# Antibody Fv variants against a Chromobacterium DUF4440 protein

The target is a DUF4440 domain-containing protein from Chromobacterium.

Target sequence: MEDTDRLYRHLIDKEAALLTKAIRRDVAMLDRMIADDFLEFGASGTAFGKREVLQQLPAAEDGPAIHAQDFQARRLGEDVVQITFKSVRAPASSAPRYTLRSSIWRRRDNAWQMVFHQGTVTEPFAVV

Starting Fv, numbered sequentially along each chain: VH: EVQLVESGGGLVQPGGSLKLSCAASGFTFSSYAMNWVRQAPGKGLEWVARIGSYVGDGDTYYADSVKDRFTISRDDSKNTAYLQMNNLKTEDTAVYYCARGPSPLRPGIAYWGQGTLVTVSS VL: QTVVTQEPSLTVSPGGTVTLTCGSSTGAVTDDNYPNWVQQKPGQAPRGLIGSTSNRISGTPARFSGSLLGGKAALTLSGVQPEDEAEYYCLLNYDGVWVFGGGTKLTVL

Backbone model:
Amino acid sequence: MEDTDRLYRHLIDKEAALLTKAIRRDVAMLDRMIADDFLEFGASGTAFGKREVLQQLPAAEDGPAIHAQDFQARRLGEDVVQITFKSVRAPASSAPRYTLRSSIWRRRDNAWQMVFHQGTVTEPFAVV
Amino acid sequence: EVQLVESGGGLVQPGGSLKLSCAASGFTFSSYAMNWVRQAPGKGLEWVARIGSYVGDGDTYYADSVKDRFTISRDDSKNTAYLQMNNLKTEDTAVYYCARGPSPLRPGIAYWGQGTLVTVSS
Amino acid sequence: QTVVTQEPSLTVSPGGTVTLTCGSSTGAVTDDNYPNWVQQKPGQAPRGLIGSTSNRISGTPARFSGSLLGGKAALTLSGVQPEDEAEYYCLLNYDGVWVFGGGTKLTVL
């Protein structure tokens, strides 16, 4: 129980770090946190992998910060944790985009990496 | 070699609509944010709109002067960006440039087309 | 309303050194504003010179350098050539929105 709670807090912290501009601009850090077989179904309806993230994400991160809330974690297996959360990004020039998010984290050689991420556009929710 | 070719400019009456196209070649179009920038006759440069790459979720950004009237879009299968301009005003008269960033790793406006003229006049 | 401010005009002798500046009404300019510099000669489309404060765009001569200086973005031309006579625009990013400065007309005499 206590070890599980520590694991969940650790992985939620890693998930939240991946939402920050500092990490999303840092190719070396992205390479360490994302598994080589990573798959994302992006909120725009596209599918892409780790290579695209490392090559393209830094140029996309000049916009407003991503706010995230309502993090939950559940263990799907000994070395597999799912994290879900809600996010919003509100450019000054556009309406806010509200997204439901799910990530799968996998442990390999005592290192946890994200192997899957999906964002789904949703209706506005109360921001805390 | 990066090439950007704008088209669709012309003469239109106030309140009218026009759609610009930007045909891109010489690079992996889907990996780059694309921008529209305009220049009124005898004036400086004004940024108009940007659309992100698919990794950046295709987010759009607009200058306040065109917000709610202009819509930027892209078709990655055709290597083309678009600017839909509605409810045009005389102050929208300008040469419209399509532009691409310096790299997929850095935001910016580095490579430019030759522009297409839009004239909004009664 | 965010304003990006440049010198309206500057004059430099051939072979001289000149620095153009780019200030923000919101405060000091930083790397998070992604300062870019663009050159435009009469009757021509603009040409990118510098991105992300100091990174030369392909084809930009080495005599052009970008930096942050005294809370502003700066474009320094060392060993100015007659063909450098042009208008120079800076642009700054504010959370995804770009704002151009008014431009600096550089005269080489």

All structures and outcomes here are computational predictions, not measurements.

## 1. VH D57Y

Is the VH D57Y variant predicted to gain or lose affinity compared with the starting design?

It is predicted to lose a great deal. In CDR-H2, VH Asp57 hydrogen-bonds to the backbone of target Ala43, and its own backbone bonds to target Arg97, although it lies near the like-charged target Glu40. Tyrosine removes that charge but leaves no reliably placed complex, suggesting that a small polar group matters more than relieving the repulsion.

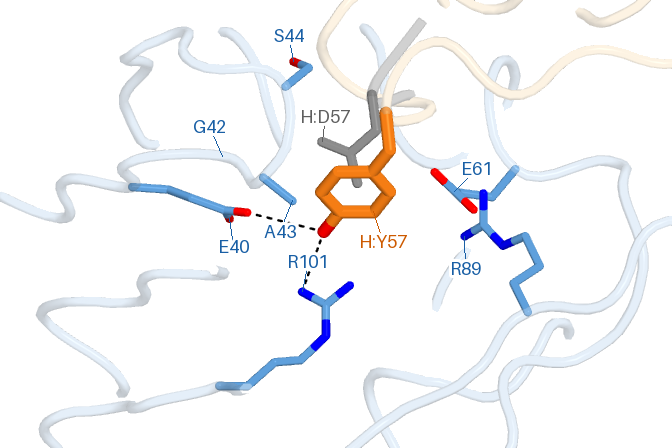
VH D57Y, with the old side chain in gray, the new one in orange and target residues including Glu40, Ala43 and Arg101 in blue. Throughout, dashed lines are the polar contacts of just the one model drawn; only those that persist from model to model count as bonds in the text.

## 2. VL G96L

With VL G96L, would the binder be expected to hold the target more firmly?

No, far less firmly in the prediction. VL Gly96, in CDR-L3, makes a backbone-to-backbone hydrogen bond with target Asp62. With leucine, the binding arrangement becomes uncertain. Glycine may allow a close approach or a loop shape that a side chain prevents.

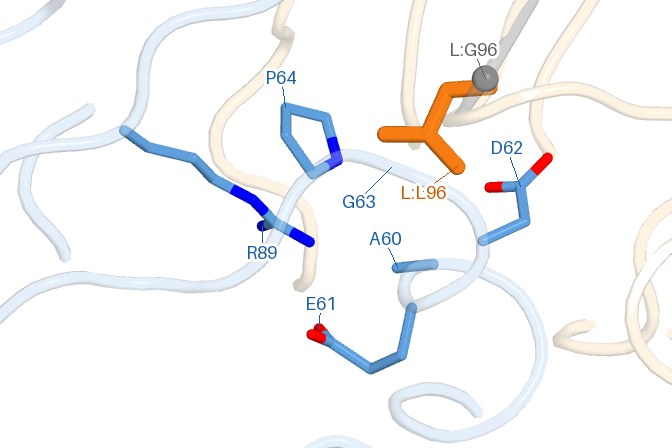
VL G96L laid onto the earlier design's pose, near target Asp62, Gly63 and Pro64.

## 3. VH S31N

If VH S31N were made, would predicted binding suffer?

No, it would hold about steady. VH Ser31, in CDR-H1, rests against target Gln56, and asparagine keeps that contact while adding a hydrogen bond. The new bond may only repay the cost of displacing water. The starting design remains the best design so far.

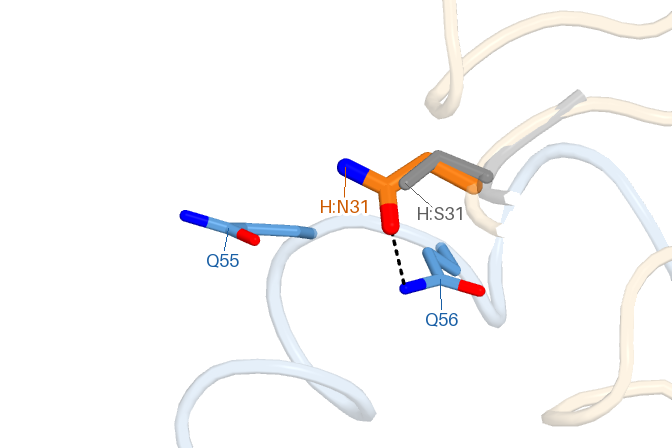
VH S31N beside target Gln55 and Gln56.

## 4. VH L105W

Is the VH L105W variant predicted to bind worse than the best design so far?

Yes, far worse. VH Leu105, in CDR-H3, lies against Gln55 and Pro58 in a helical stretch of the target. The tryptophan variant cannot be positioned with confidence, perhaps because its rigid double ring is too bulky for this surface.

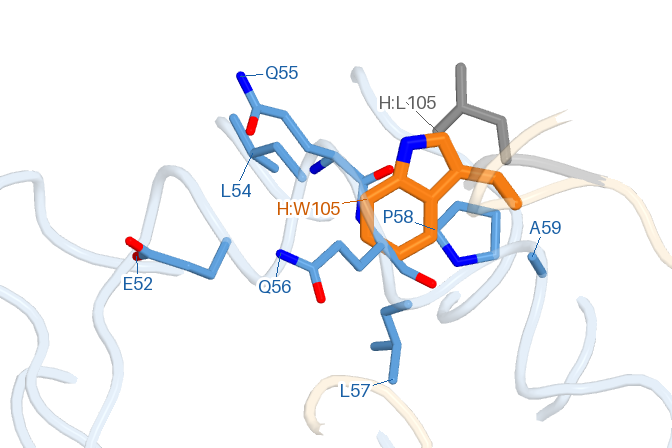
VH L105W laid onto the earlier design's pose, near target Gln55, Pro58 and Ala59.

## 5. VH D57M

What happens to modelled binding when the binder carries VH D57M?

It deteriorates sharply. Methionine cannot reproduce the side-chain hydrogen bond from VH Asp57 to the backbone of target Ala43, and no dependable complex emerges. Since a flexible chain and an aromatic ring both fare badly, this position probably relies on aspartate's short length, its charge or both.

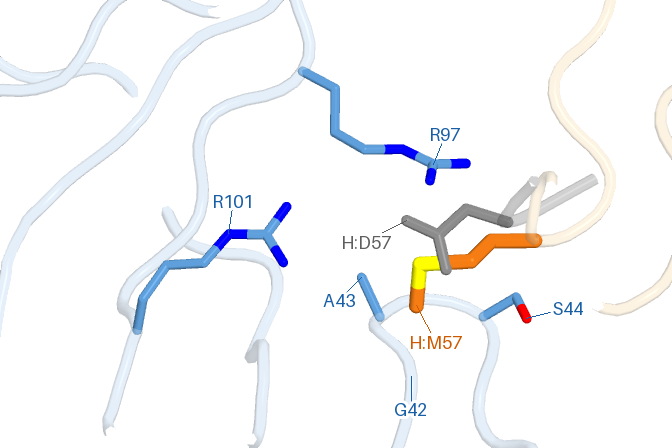
VH D57M laid onto the earlier design's pose, near target Ala43, Arg97 and Arg101.

## 6. VH G52L

How is VH G52L expected to affect recognition of the target?

Predicted recognition improves. VH Gly52, in CDR-H2, has no consistent contact with the target, whereas leucine reaches target Ala60. A nonpolar side chain suits alanine's methyl group and plausibly fills space that glycine leaves empty. The mutation is carried forward in the new best design so far.

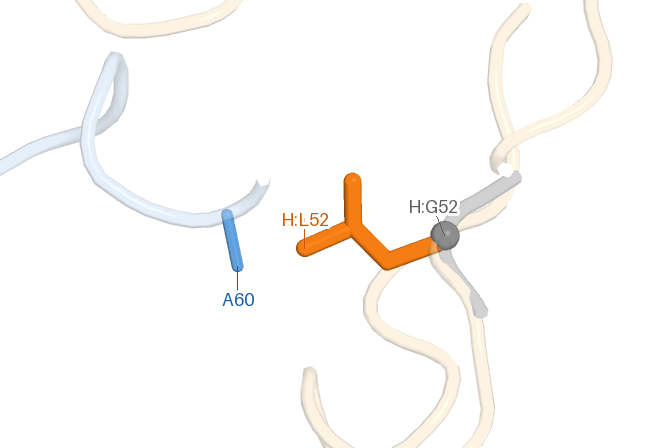
VH G52L beside target Ala60.

## 7. VH P107Y

Does the VH P107Y variant gain or lose predicted affinity compared with the best design so far?

It loses heavily. VH Pro107, in CDR-H3, sits against target Ala59 and Asp62. With tyrosine, there is no trustworthy placement on the target. Proline's compact ring may both fit this spot and hold the loop in shape.

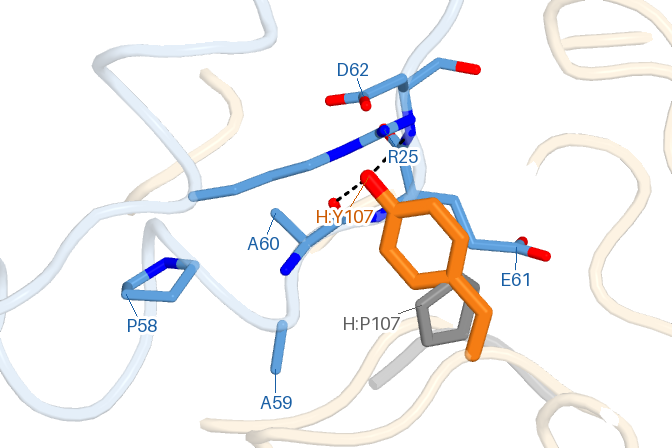
VH P107Y among target residues including Ala59, Ala60 and Asp62.

## 8. VH R50Y

Would VH R50Y give the binder a firmer modelled hold on the target?

No, a much looser one. VH Arg50, in CDR-H2, forms a salt bridge with target Asp62. Neutral tyrosine cannot supply that pairing, and the variant has no clear binding mode. The likely cost is leaving the target's carboxylate without its positive partner.

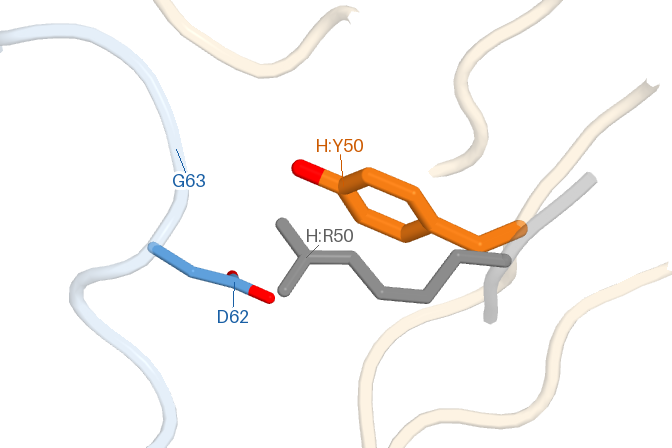
VH R50Y beside target Asp62 and Gly63.

## 9. VH Y54W

If VH Y54W were made, would binding be expected to suffer?

Yes, predicted binding would suffer badly. VH Tyr54, in CDR-H2, nestles against target Thr46, Phe48 and Glu52, where a strand meets a helix. Tryptophan is also aromatic, yet its complex is too uncertain to interpret. The site may accept a single ring but lack room for a wider one.

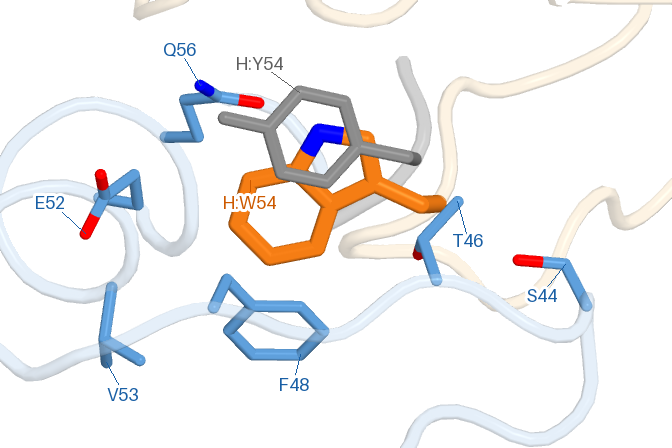
VH Y54W near target Thr46, Phe48, Glu52 and Gln56.

## 10. VH R50H

Is computed binding worse for the VH R50H variant than for the best design so far?

Yes, by a wide margin. Histidine is shorter than arginine and mostly uncharged at neutral pH, so it is a poor substitute in the salt bridge to target Asp62. Like tyrosine, it gives no convincing complex, which points to a need for reach and positive charge at VH position 50.

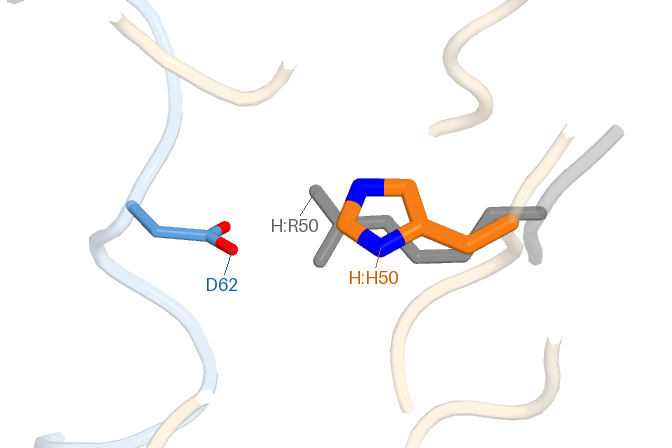
VH R50H beside target Asp62.

## 11. VH S53T

What happens to predicted binding when the binder carries VH S53T?

It improves. At this CDR-H2 position, serine and threonine both hydrogen-bond to target Gln56, so the contacts do not explain the gain. Threonine's extra methyl group might steady the hydroxyl or the loop. The mutation joins VH G52L in the best design so far.

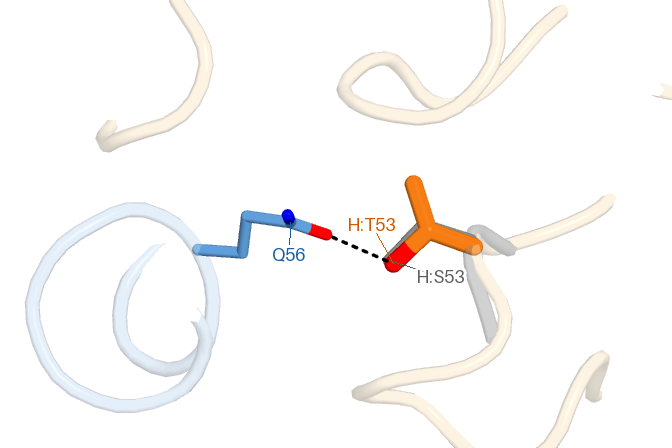
VH S53T beside target Gln56.

## 12. VL W98Y

What effect does VL W98Y have on modelled recognition of the target?

Recognition is predicted to suffer. VL Trp98, in CDR-L3, makes no lasting contact with the target. Tyrosine only grazes target Asp62, while VL Asp95 gains a contact with target Gly63. These changes do not account for the loss, but tryptophan may support the binding loops from within the Fv.

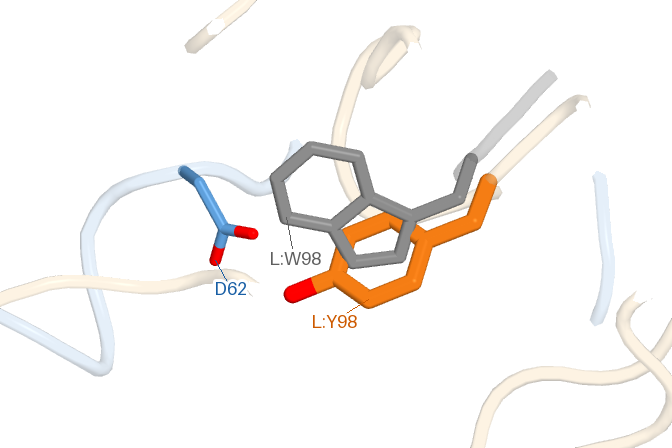
VL W98Y beside target Asp62.

## 13. VL W98N

Is the VL W98N variant expected to gain or lose affinity relative to the best design so far?

A large loss is predicted. Although VL Trp98 has no regular partner on the target, replacing it with asparagine leaves the binder's placement in doubt. Tyrosine's milder effect suggests that aromatic bulk provides internal support, which a small polar side chain cannot.

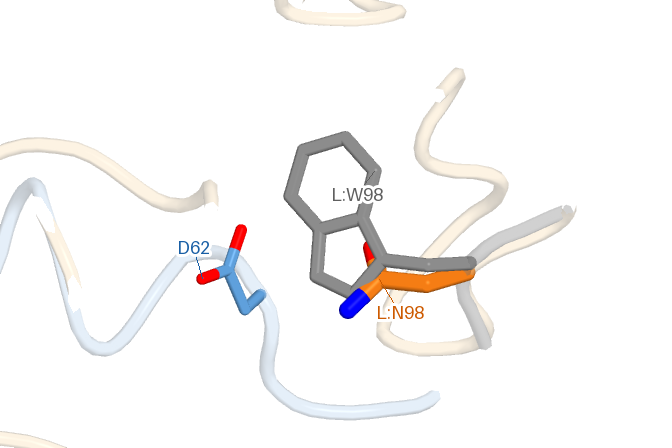
VL W98N beside target Asp62.

## 14. VH L105S

With VH L105S, would the binder be predicted to grip the target more firmly?

Yes, more firmly. In the best design so far, VH Leu105 touches target Gln55 and Pro58 and shares a backbone-to-backbone hydrogen bond with target Ala59. Serine gives up the packing but keeps the bond, and neighbouring VH Pro104 now meets target Gln55. Given tryptophan's poor result here, a smaller side chain may let the loop settle better against the helix. The mutation is kept alongside VH G52L/S53T.

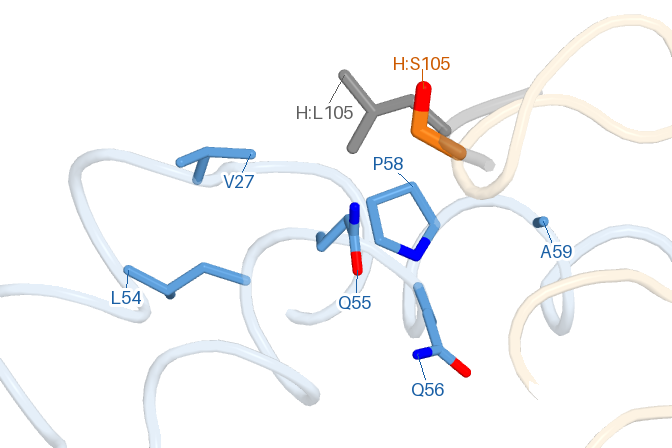
VH L105S near target Gln55, Pro58 and Ala59.

## 15. VL G96R

If VL G96R were made, would computed binding suffer?

Yes, severely. Arginine could in principle pair with target Asp62, but the variant finds no well-defined position on the target. As with leucine, adding a side chain probably disturbs the close backbone hydrogen bond between VL Gly96 and that aspartate.

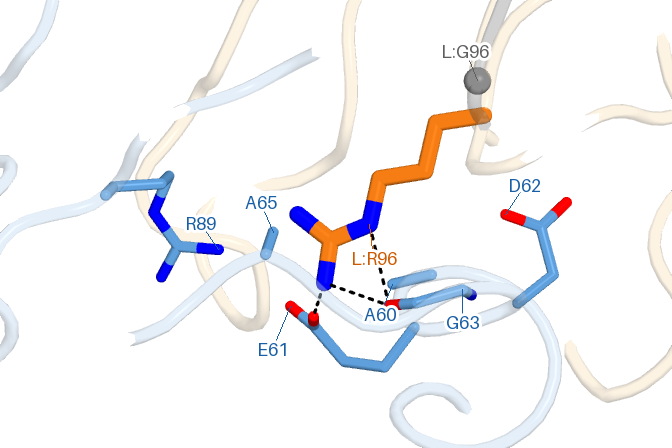
VL G96R near target Glu61, Asp62 and Arg89.

## The overall best design

The best design carries VH G52L/S53T/L105S. Its predicted binding is far better than that of the start, and its interface is modelled with confidence.

Final sequence: VH: EVQLVESGGGLVQPGGSLKLSCAASGFTFSSYAMNWVRQAPGKGLEWVARILTYVGDGDTYYADSVKDRFTISRDDSKNTAYLQMNNLKTEDTAVYYCARGPSPSRPGIAYWGQGTLVTVSS VL: QTVVTQEPSLTVSPGGTVTLTCGSSTGAVTDDNYPNWVQQKPGQAPRGLIGSTSNRISGTPARFSGSLLGGKAALTLSGVQPEDEAEYYCLLNYDGVWVFGGGTKLTVL

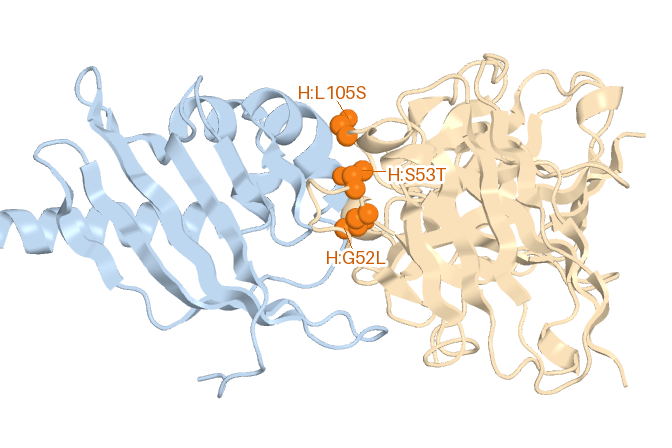
The whole final complex, with the target in pale blue, the binder in pale orange and the VH G52L/S53T/L105S side chains as orange spheres.

## What this target wants from a binder

The predictions favor a close fit around target Asp62: a long, positive arginine at VH 50, a compact proline at VH 107 and a glycine at VL 96 for backbone pairing. VL Tyr34 and Asn93 also contact this aspartate.

Along CDR-H2, they favor nonpolar leucine at VH 52 against target Ala60, threonine at VH 53 bonding to target Gln56, and tyrosine at VH 54 against target Thr46, Phe48 and Glu52. Aspartate is preferred at VH 57, where in the final model it forms salt bridges with target Arg97 and Arg101. In CDR-H3, a small serine suits VH 105, whose backbone bonds to target Ala59.

Other modelled contacts are untested by mutation. Salt bridges link VH Asp59 to target Arg89 and Arg97, VL Asp32 to target Arg25, and VL Asp95 to target Lys21. VH Val55 lies against target Phe48 and Leu57, and the VH framework meets the target loop from Pro91 to Ser94.

The predictions disfavor larger aromatic rings at VH 54, 105 and 107, neutral replacements for VH Arg50 or Asp57, and bulky side chains at VL 96. They also favor keeping the large tryptophan at VL 98, even though it has no steady contact with the target.